Designing a nanobody against a DUF1801 protein

A tryptophan in a surface loop is the most distinctive residue of this site on a DUF1801 domain-containing protein from Flavobacteriaceae. The binder is a nanobody, numbered sequentially along its chain rather than by an antibody scheme. All complexes here are computer models, and all outcomes are predictions rather than measurements.

Target sequence: MDNSKKVETYFQENHLFKEGIATLRNLAHKTEATETFKWHAPVYTINNKNVFWIARFKNHFGLGFFNGVLLSDPKKVLENAQEGKTFAMRHWKFTKNDEIDEEGVLSYMLEALENQKKGIDAKALRK

Starting nanobody: QVQLQQSGGGLVQAGGSLRLSCAASGRTDDTYVMGWFRQAPGKEREFVGGIFIVLGSTTYADSVRGRFTISRDDAKATVYLQMNSLKPEDTAVYYCATDDGDAFDPDDLSLWIWGQGTQVTVSS

Predicted starting complex, target first:
Amino acid sequence: MDNSKKVETYFQENHLFKEGIATLRNLAHKTEATETFKWHAPVYTINNKNVFWIARFKNHFGLGFFNGVLLSDPKKVLENAQEGKTFAMRHWKFTKNDEIDEEGVLSYMLEALENQKKGIDAKALRK
Amino acid sequence: QVQLQQSGGGLVQAGGSLRLSCAASGRTDDTYVMGWFRQAPGKEREFVGGIFIVLGSTTYADSVRGRFTISRDDAKATVYLQMNSLKPEDTAVYYCATDDGDAFDPDDLSLWIWGQGTQVTVSS
């Protein structure tokens, strides 16, 4: 199954958060990101570099930003993606399909894409 | 930089099981993917399976699906490959590998960091 078909299957599968991740996908489609599928999740790239992913889980869904530490995060919604141990990756979680701040999410997606186009590397900020 | 130390492996009869380990040390907070690869004599290195650490999701090559299982111990920063129902064609050197934040595609190996390899031999 090619990546385009894997993406369609992922979003069409019956799941508690099907509508929520569809909303996130629609927002991603308003950006210039390329949609693909890696490691069982929709992944969004620009210039062949990973920028963010969309995923659903048993009790939440959301999106993660590979260089999320670079985001200004004015809404203070980003969390470390793996038990507080990720240097760069940040996650914005939702627990209800209808709680998505669409304007906010789109703004974060656009900032992340702009950072990637500028070639800003989160690892260069490590001390 | 992250460093990978492999253990496990060895000789086993067909139908048997082995468990491989891949322990990460150093800067492990930039690793998002851990992959297992293998290389049989005279063949190119091939993808076996991997884990997207952030999601806990796993993927497997068709040749090992249902027989191999990847798991992780976060406290030890260690990923395991449980290999069951082993066949002679599983004989290979097995490598673990990880990304450094951008190596998210198993077909793009330019940014991967590799373990030293461990021999698995399955006798008939």

That tryptophan, target W39, is initially surrounded by binder side chains from all three CDR loops and the framework, while CDR1 also reaches target K123 and R126. Each mutant is compared with the parent sequence, meaning the best design so far. Swaps always name binder residues.

Problem: Before F104A goes on an order sheet, is it expected to hurt binding?

Solution: No, it is predicted to help, and it enters the parent sequence. In CDR3, phenylalanine lies against target K38, W39, V43, N50 and F66, whereas alanine keeps only the backbone hydrogen bond to W39. Binder F52 and A103 now reach F66, and A103 hydrogen-bonds to N50, so removing the ring may let its neighbors settle closer.

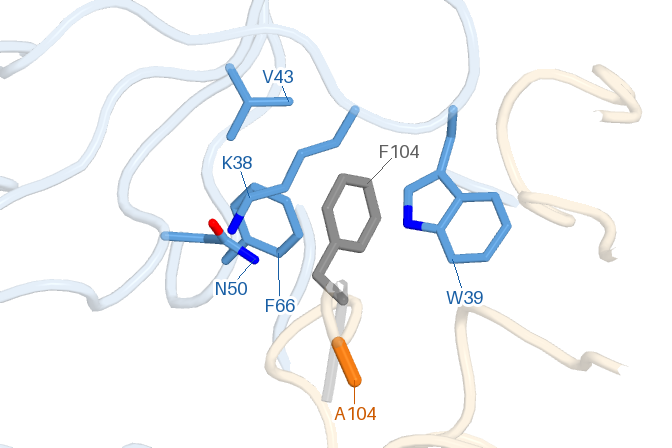
F104A, with the old side chain gray, the new one orange, and target K38, W39, V43, N50 and F66 blue. Each close-up shows one of several predicted models, with close polar atoms joined by dashes; the text goes by what most predictions agree on, which may be fewer bonds.

Problem: Summarise the binding consequence of F52L/A104G.

Solution: Greatly reduced predicted binding, with no reliable docked arrangement. Binder F52, in CDR2, sits among target W39, W53, F66 and M89. Leucine may fit this aromatic cluster poorly, or glycine may loosen CDR3 where it bonds to W39; the pair cannot be separated.

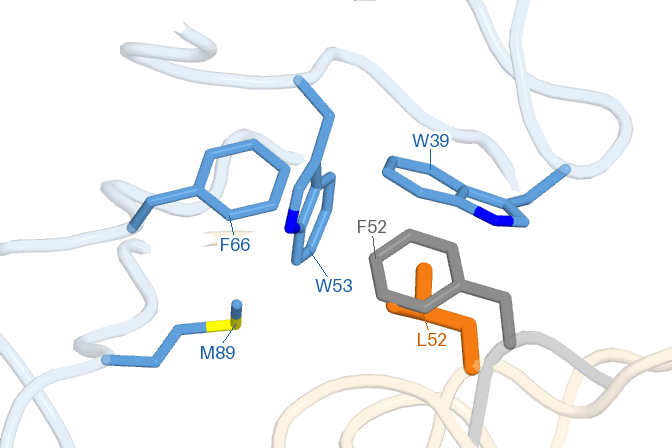
F52L beside target W39, W53, F66 and M89.

Problem: What is the verdict on F52K/T58Y?

Solution: Strongly unfavorable in the model, which cannot place the binder convincingly. Lysine would bring charge into the same hydrophobic cluster, and tyrosine adds bulk where the CDR2 backbone bonds to target H40. Either could be responsible.

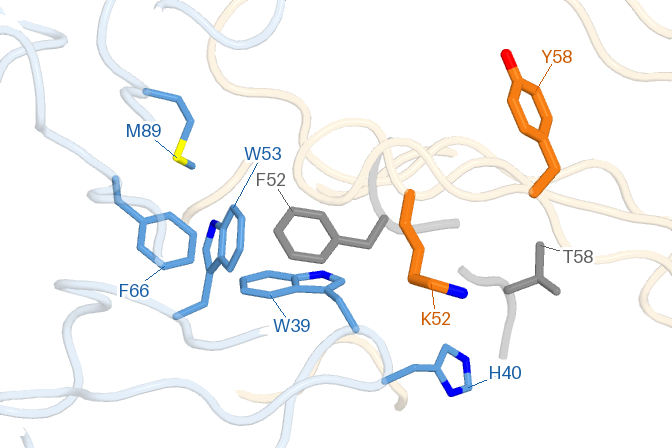
F52K/T58Y with target W39, H40, W53, F66 and M89.

Problem: Is G50F affinity-enhancing, affinity-reducing or neutral?

Solution: Sharply affinity-reducing, by prediction. This CDR2 glycine only grazes target W39, and with phenylalanine no dependable complex forms. There is probably little room for a side chain here.

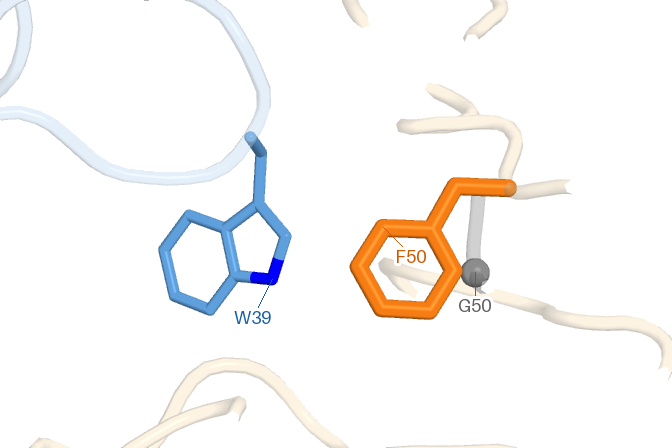
G50F next to target W39.

Problem: Is R27H/G50N at least as good as the parent sequence?

Solution: No, it is predicted to fall far short, leaving the binding position uncertain. Histidine replaces a CDR1 arginine that rests on target R126 despite their like charges. Asparagine again fills the space at binder position 50, a plausible cause given G50F, though not isolated here.

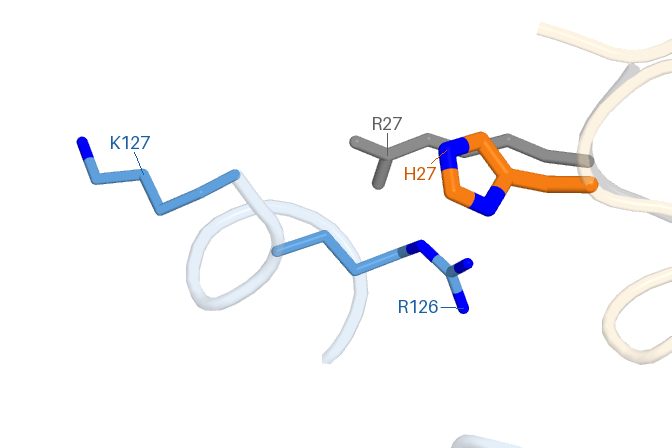
R27H, laid onto the earlier design's pose, near target R126 and K127.

Problem: Would I53T hurt binding?

Solution: Yes, modelled binding suffers badly, and no credible complex emerges. The CDR2 isoleucine leans on target Q82. That modest contact hardly explains the loss; a small polar residue may instead fail to support the loop's shape.

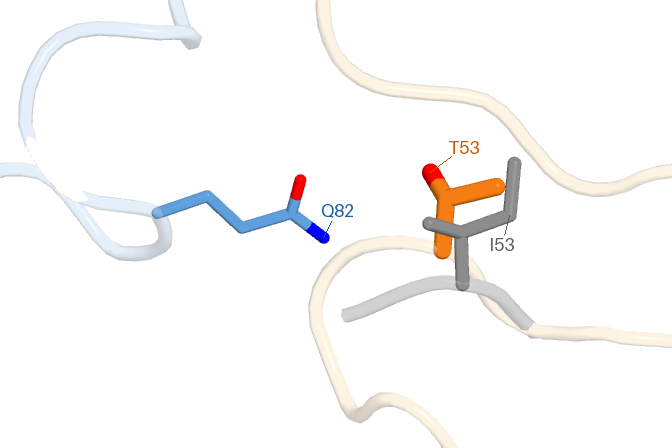
I53T beside target Q82.

Problem: What is the consequence of D30E/I53W?

Solution: Enhanced predicted binding, and both swaps are carried forward. In CDR1, glutamate keeps aspartate's salt bridge with target R126 and adds packing against F87, K123 and R126, plausibly through its longer reach. The new binder tryptophan only brushes target Q82. The contacts point toward glutamate, but this mutant cannot assign the credit.

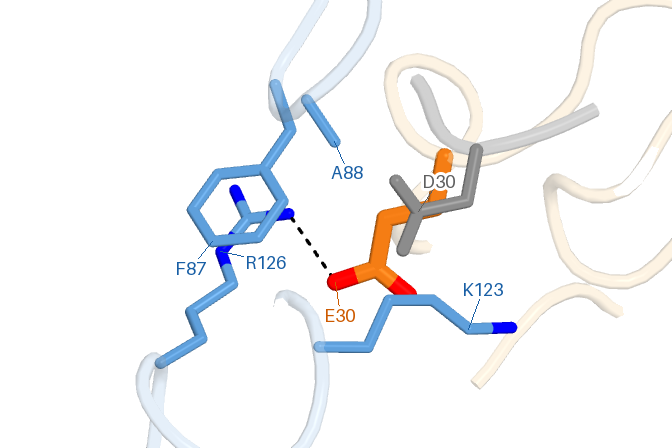
D30E with target F87, A88, K123 and R126.

Problem: How does G101T fare?

Solution: Unfavorably, with weaker computed binding. The CDR3 glycine lightly touches target F66, while threonine skims K123 instead. Nearby hydrogen bonds rearrange, and binder F47 and T59 lose their packing on target W39. A side chain here may reshape the loop at their expense.

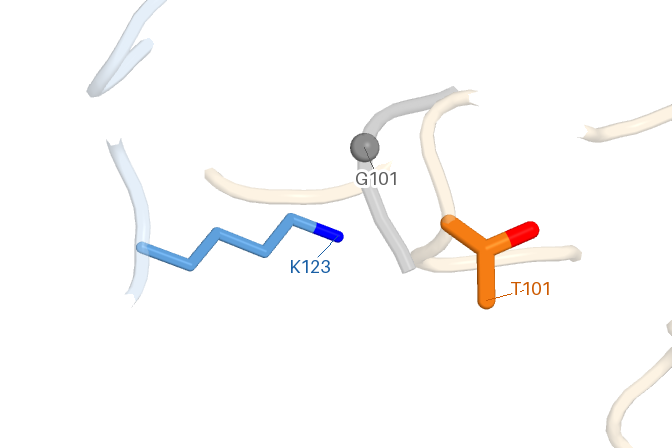
G101T near target K123.

Problem: Classify the effect of G101Y on affinity.

Solution: Heavily affinity-reducing in the model, with no trustworthy placement. Tyrosine puts a large ring where glycine just meets target F66. Together with threonine's result, this suggests that the loop needs glycine's small size or flexibility.

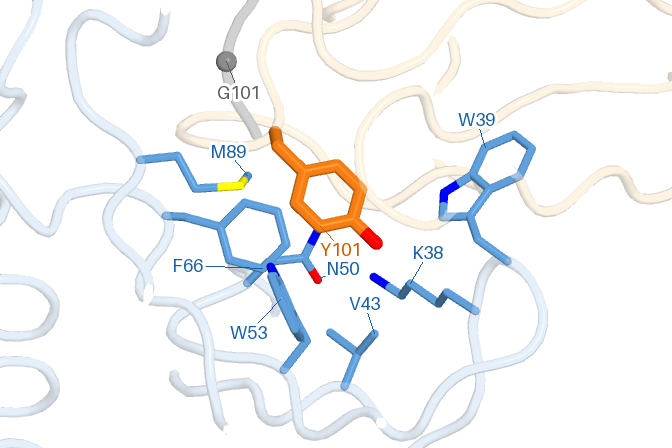
G101Y, laid onto the earlier design's pose, with target residues including W39, N50, W53 and F66.

Problem: Does F52Y/D108M clear the bar set by the parent sequence?

Solution: No, predicted binding falls far below it, and docking becomes unreliable. Tyrosine adds a hydroxyl among target W39, F66 and M89, where it may lack a partner. Binder D108 has no lasting target contact but could help organize CDR3, so neither swap is excused.

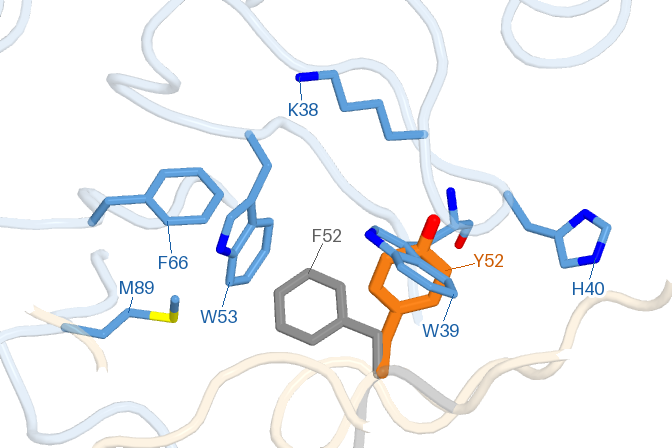
F52Y, laid onto the earlier design's pose, with target residues including W39, W53, F66 and M89.

Problem: Before ordering R27Y, should we expect it to hurt?

Solution: No, it is essentially neutral in the prediction, and the parent sequence stays. Tyrosine rests on target R126 as arginine does, and binder D102 gains a hydrogen bond to target N50. Removing the like-charge pairing brings no clear benefit.

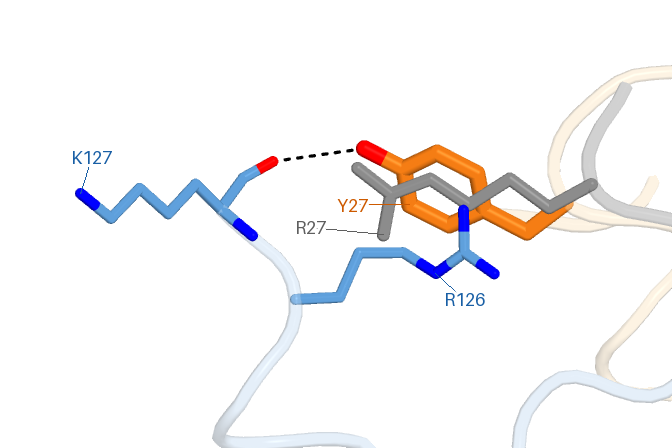
R27Y beside target R126 and K127.

Problem: Sum up what V54M does to binding.

Solution: It greatly reduces predicted binding. The CDR2 valine sits against target A81 and M89, and methionine reaches Q82 and T86 as well. However, binder E30 loses target F87, and binder Y32 and D102 lose hydrogen bonds to the target backbone. The longer chain may displace these loops, which a new salt bridge from D102 to target K49 does not offset.

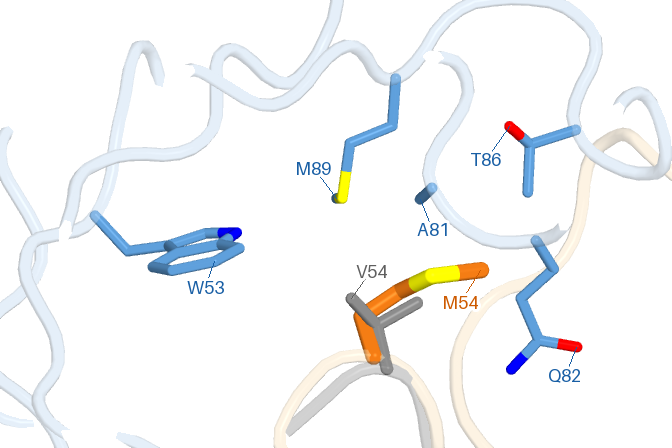
V54M with target W53, A81, Q82, T86 and M89.

Problem: What is the binding verdict on T59L?

Solution: Favorable, with stronger modelled binding, so it joins the parent sequence. In CDR2, threonine touches target W39, while leucine covers both W39 and H40. A larger nonpolar side chain probably suits these rings, even though binder F47 slips off W39.

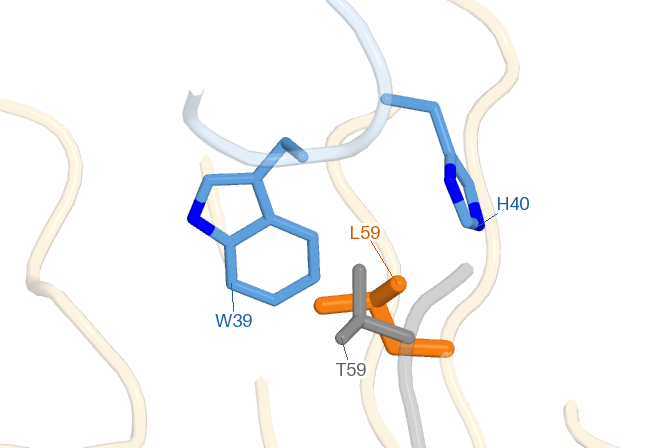
T59L against target W39 and H40.

Problem: Does F52A enhance affinity, reduce it or leave it alone?

Solution: It is predicted to reduce it. Alanine retains target W39 but gives up phenylalanine's contacts with F66 and M89, suggesting that the ring links these hydrophobic surfaces. The complex survives, so lost bulk alone is unlikely to explain the larger setbacks of the earlier paired swaps here.

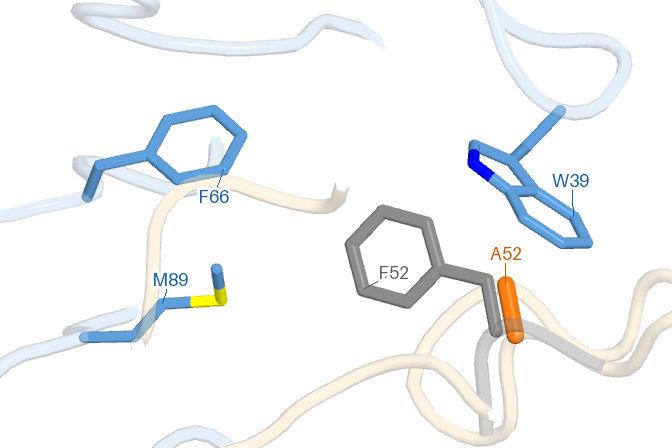
F52A with target W39, F66 and M89.

Problem: Does V33A/F52A at least match the parent sequence?

Solution: No, it falls short in the model. Alanine at CDR1 position 33 still touches target W39, as valine does, while position 52 again loses F66 and M89. F52A alone is already a setback, and V33A does not rescue it.

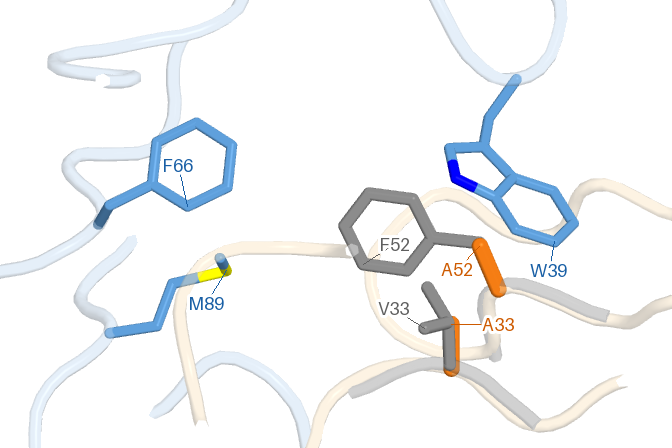
V33A/F52A with target W39, F66 and M89.

Problem: Would ordering D29E/Y32A mean accepting weaker binding?

Solution: No, predicted binding improves, and both CDR1 swaps are kept. Glutamate preserves the backbone hydrogen bond with target F87 and adds packing on T86, but loses aspartate's salt bridge with R126. Alanine still touches target M89, without tyrosine's T86 contact or hydrogen bond to the M89 backbone. Binder F47 regains target W39 and binder F52 regains target W53, so the pair may allow a better overall fit.

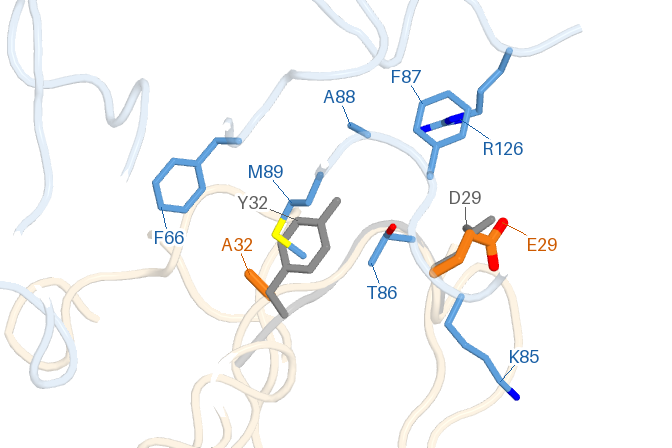
D29E/Y32A with target residues including T86, F87, M89 and R126.

Problem: Summarise the effect of the binder reversion W53I.

Solution: Essentially unaltered predicted binding, so tryptophan stays. Both side chains make only glancing contact with target Q82. Either hydrophobic residue seems adequate, which hints that D30E supplied the earlier gain, although the background has since changed.

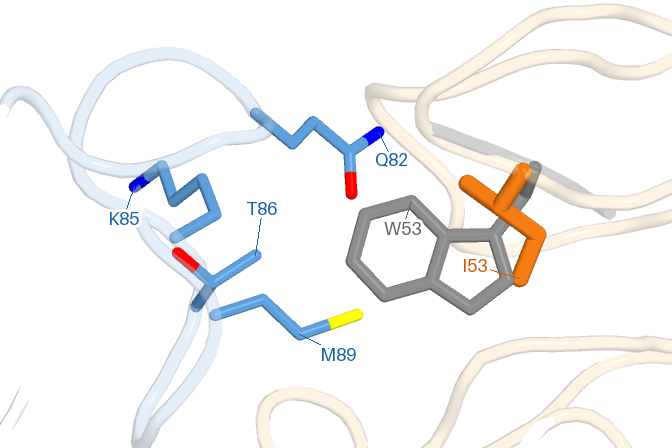
W53I near target Q82, K85, T86 and M89.

Problem: What is the verdict on R27Y in the current parent sequence?

Solution: Unfavorable, with weaker computed binding. Tyrosine again takes arginine's place against target R126, while binder E29 shifts from target T86 to K85. These small changes do not clearly explain the loss, but a swap that is neutral in one background need not be in another.

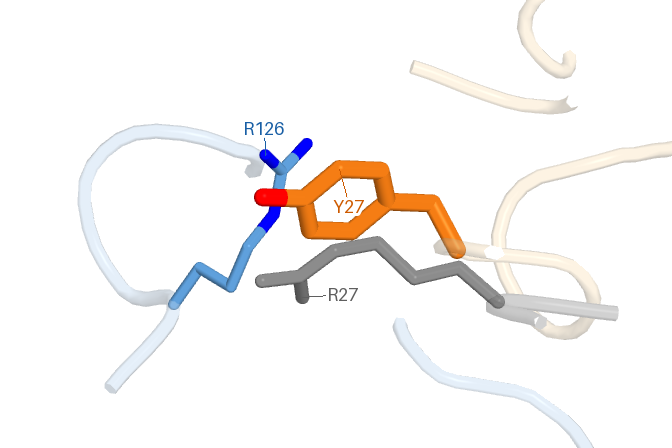
R27Y against target R126.

The best design overall carries D29E/D30E/Y32A/I53W/T59L/F104A. It has a confidently modelled interface and is predicted to bind far better than the starting nanobody.

Final nanobody: QVQLQQSGGGLVQAGGSLRLSCAASGRTEETAVMGWFRQAPGKEREFVGGIFWVLGSTLYADSVRGRFTISRDDAKATVYLQMNSLKPEDTAVYYCATDDGDAADPDDLSLWIWGQGTQVTVSS

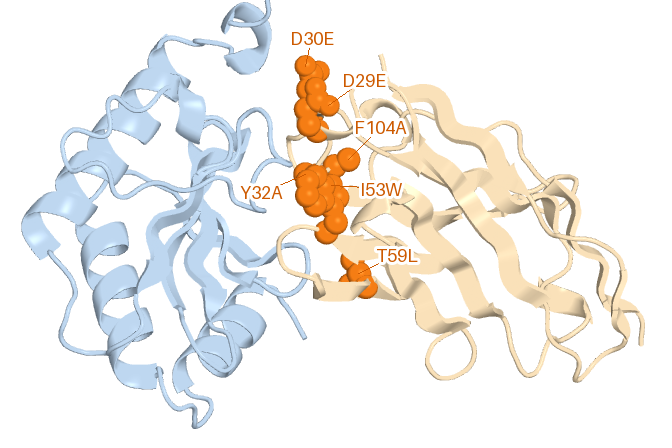
The final complex, with the target pale blue, the binder pale orange and side chains that differ from the start as orange spheres.

For this target, the predictions favor a nonpolar cradle around W39, formed by binder V33, F47, F52, L59, P106 and W112. They prefer phenylalanine at binder position 52, reaching target W53 and F66, a compact valine at 54 against A81 and M89, and leucine at 59 across W39 and H40. Binder position 53 accepts isoleucine or tryptophan, and 104 does better as alanine than as phenylalanine, keeping its backbone bond to W39.

In CDR1, the models favor glutamate at 30 facing target K123 and R126, glutamate at 29 together with alanine at 32 along T86 to M89, and retaining arginine at 27. They argue against replacing the binder's glycines at 50 and 101, shrinking 52 to alanine, putting threonine at 53 or lengthening 54 to methionine. Extra contacts from one side chain appear to help only when the surrounding loops can still fit.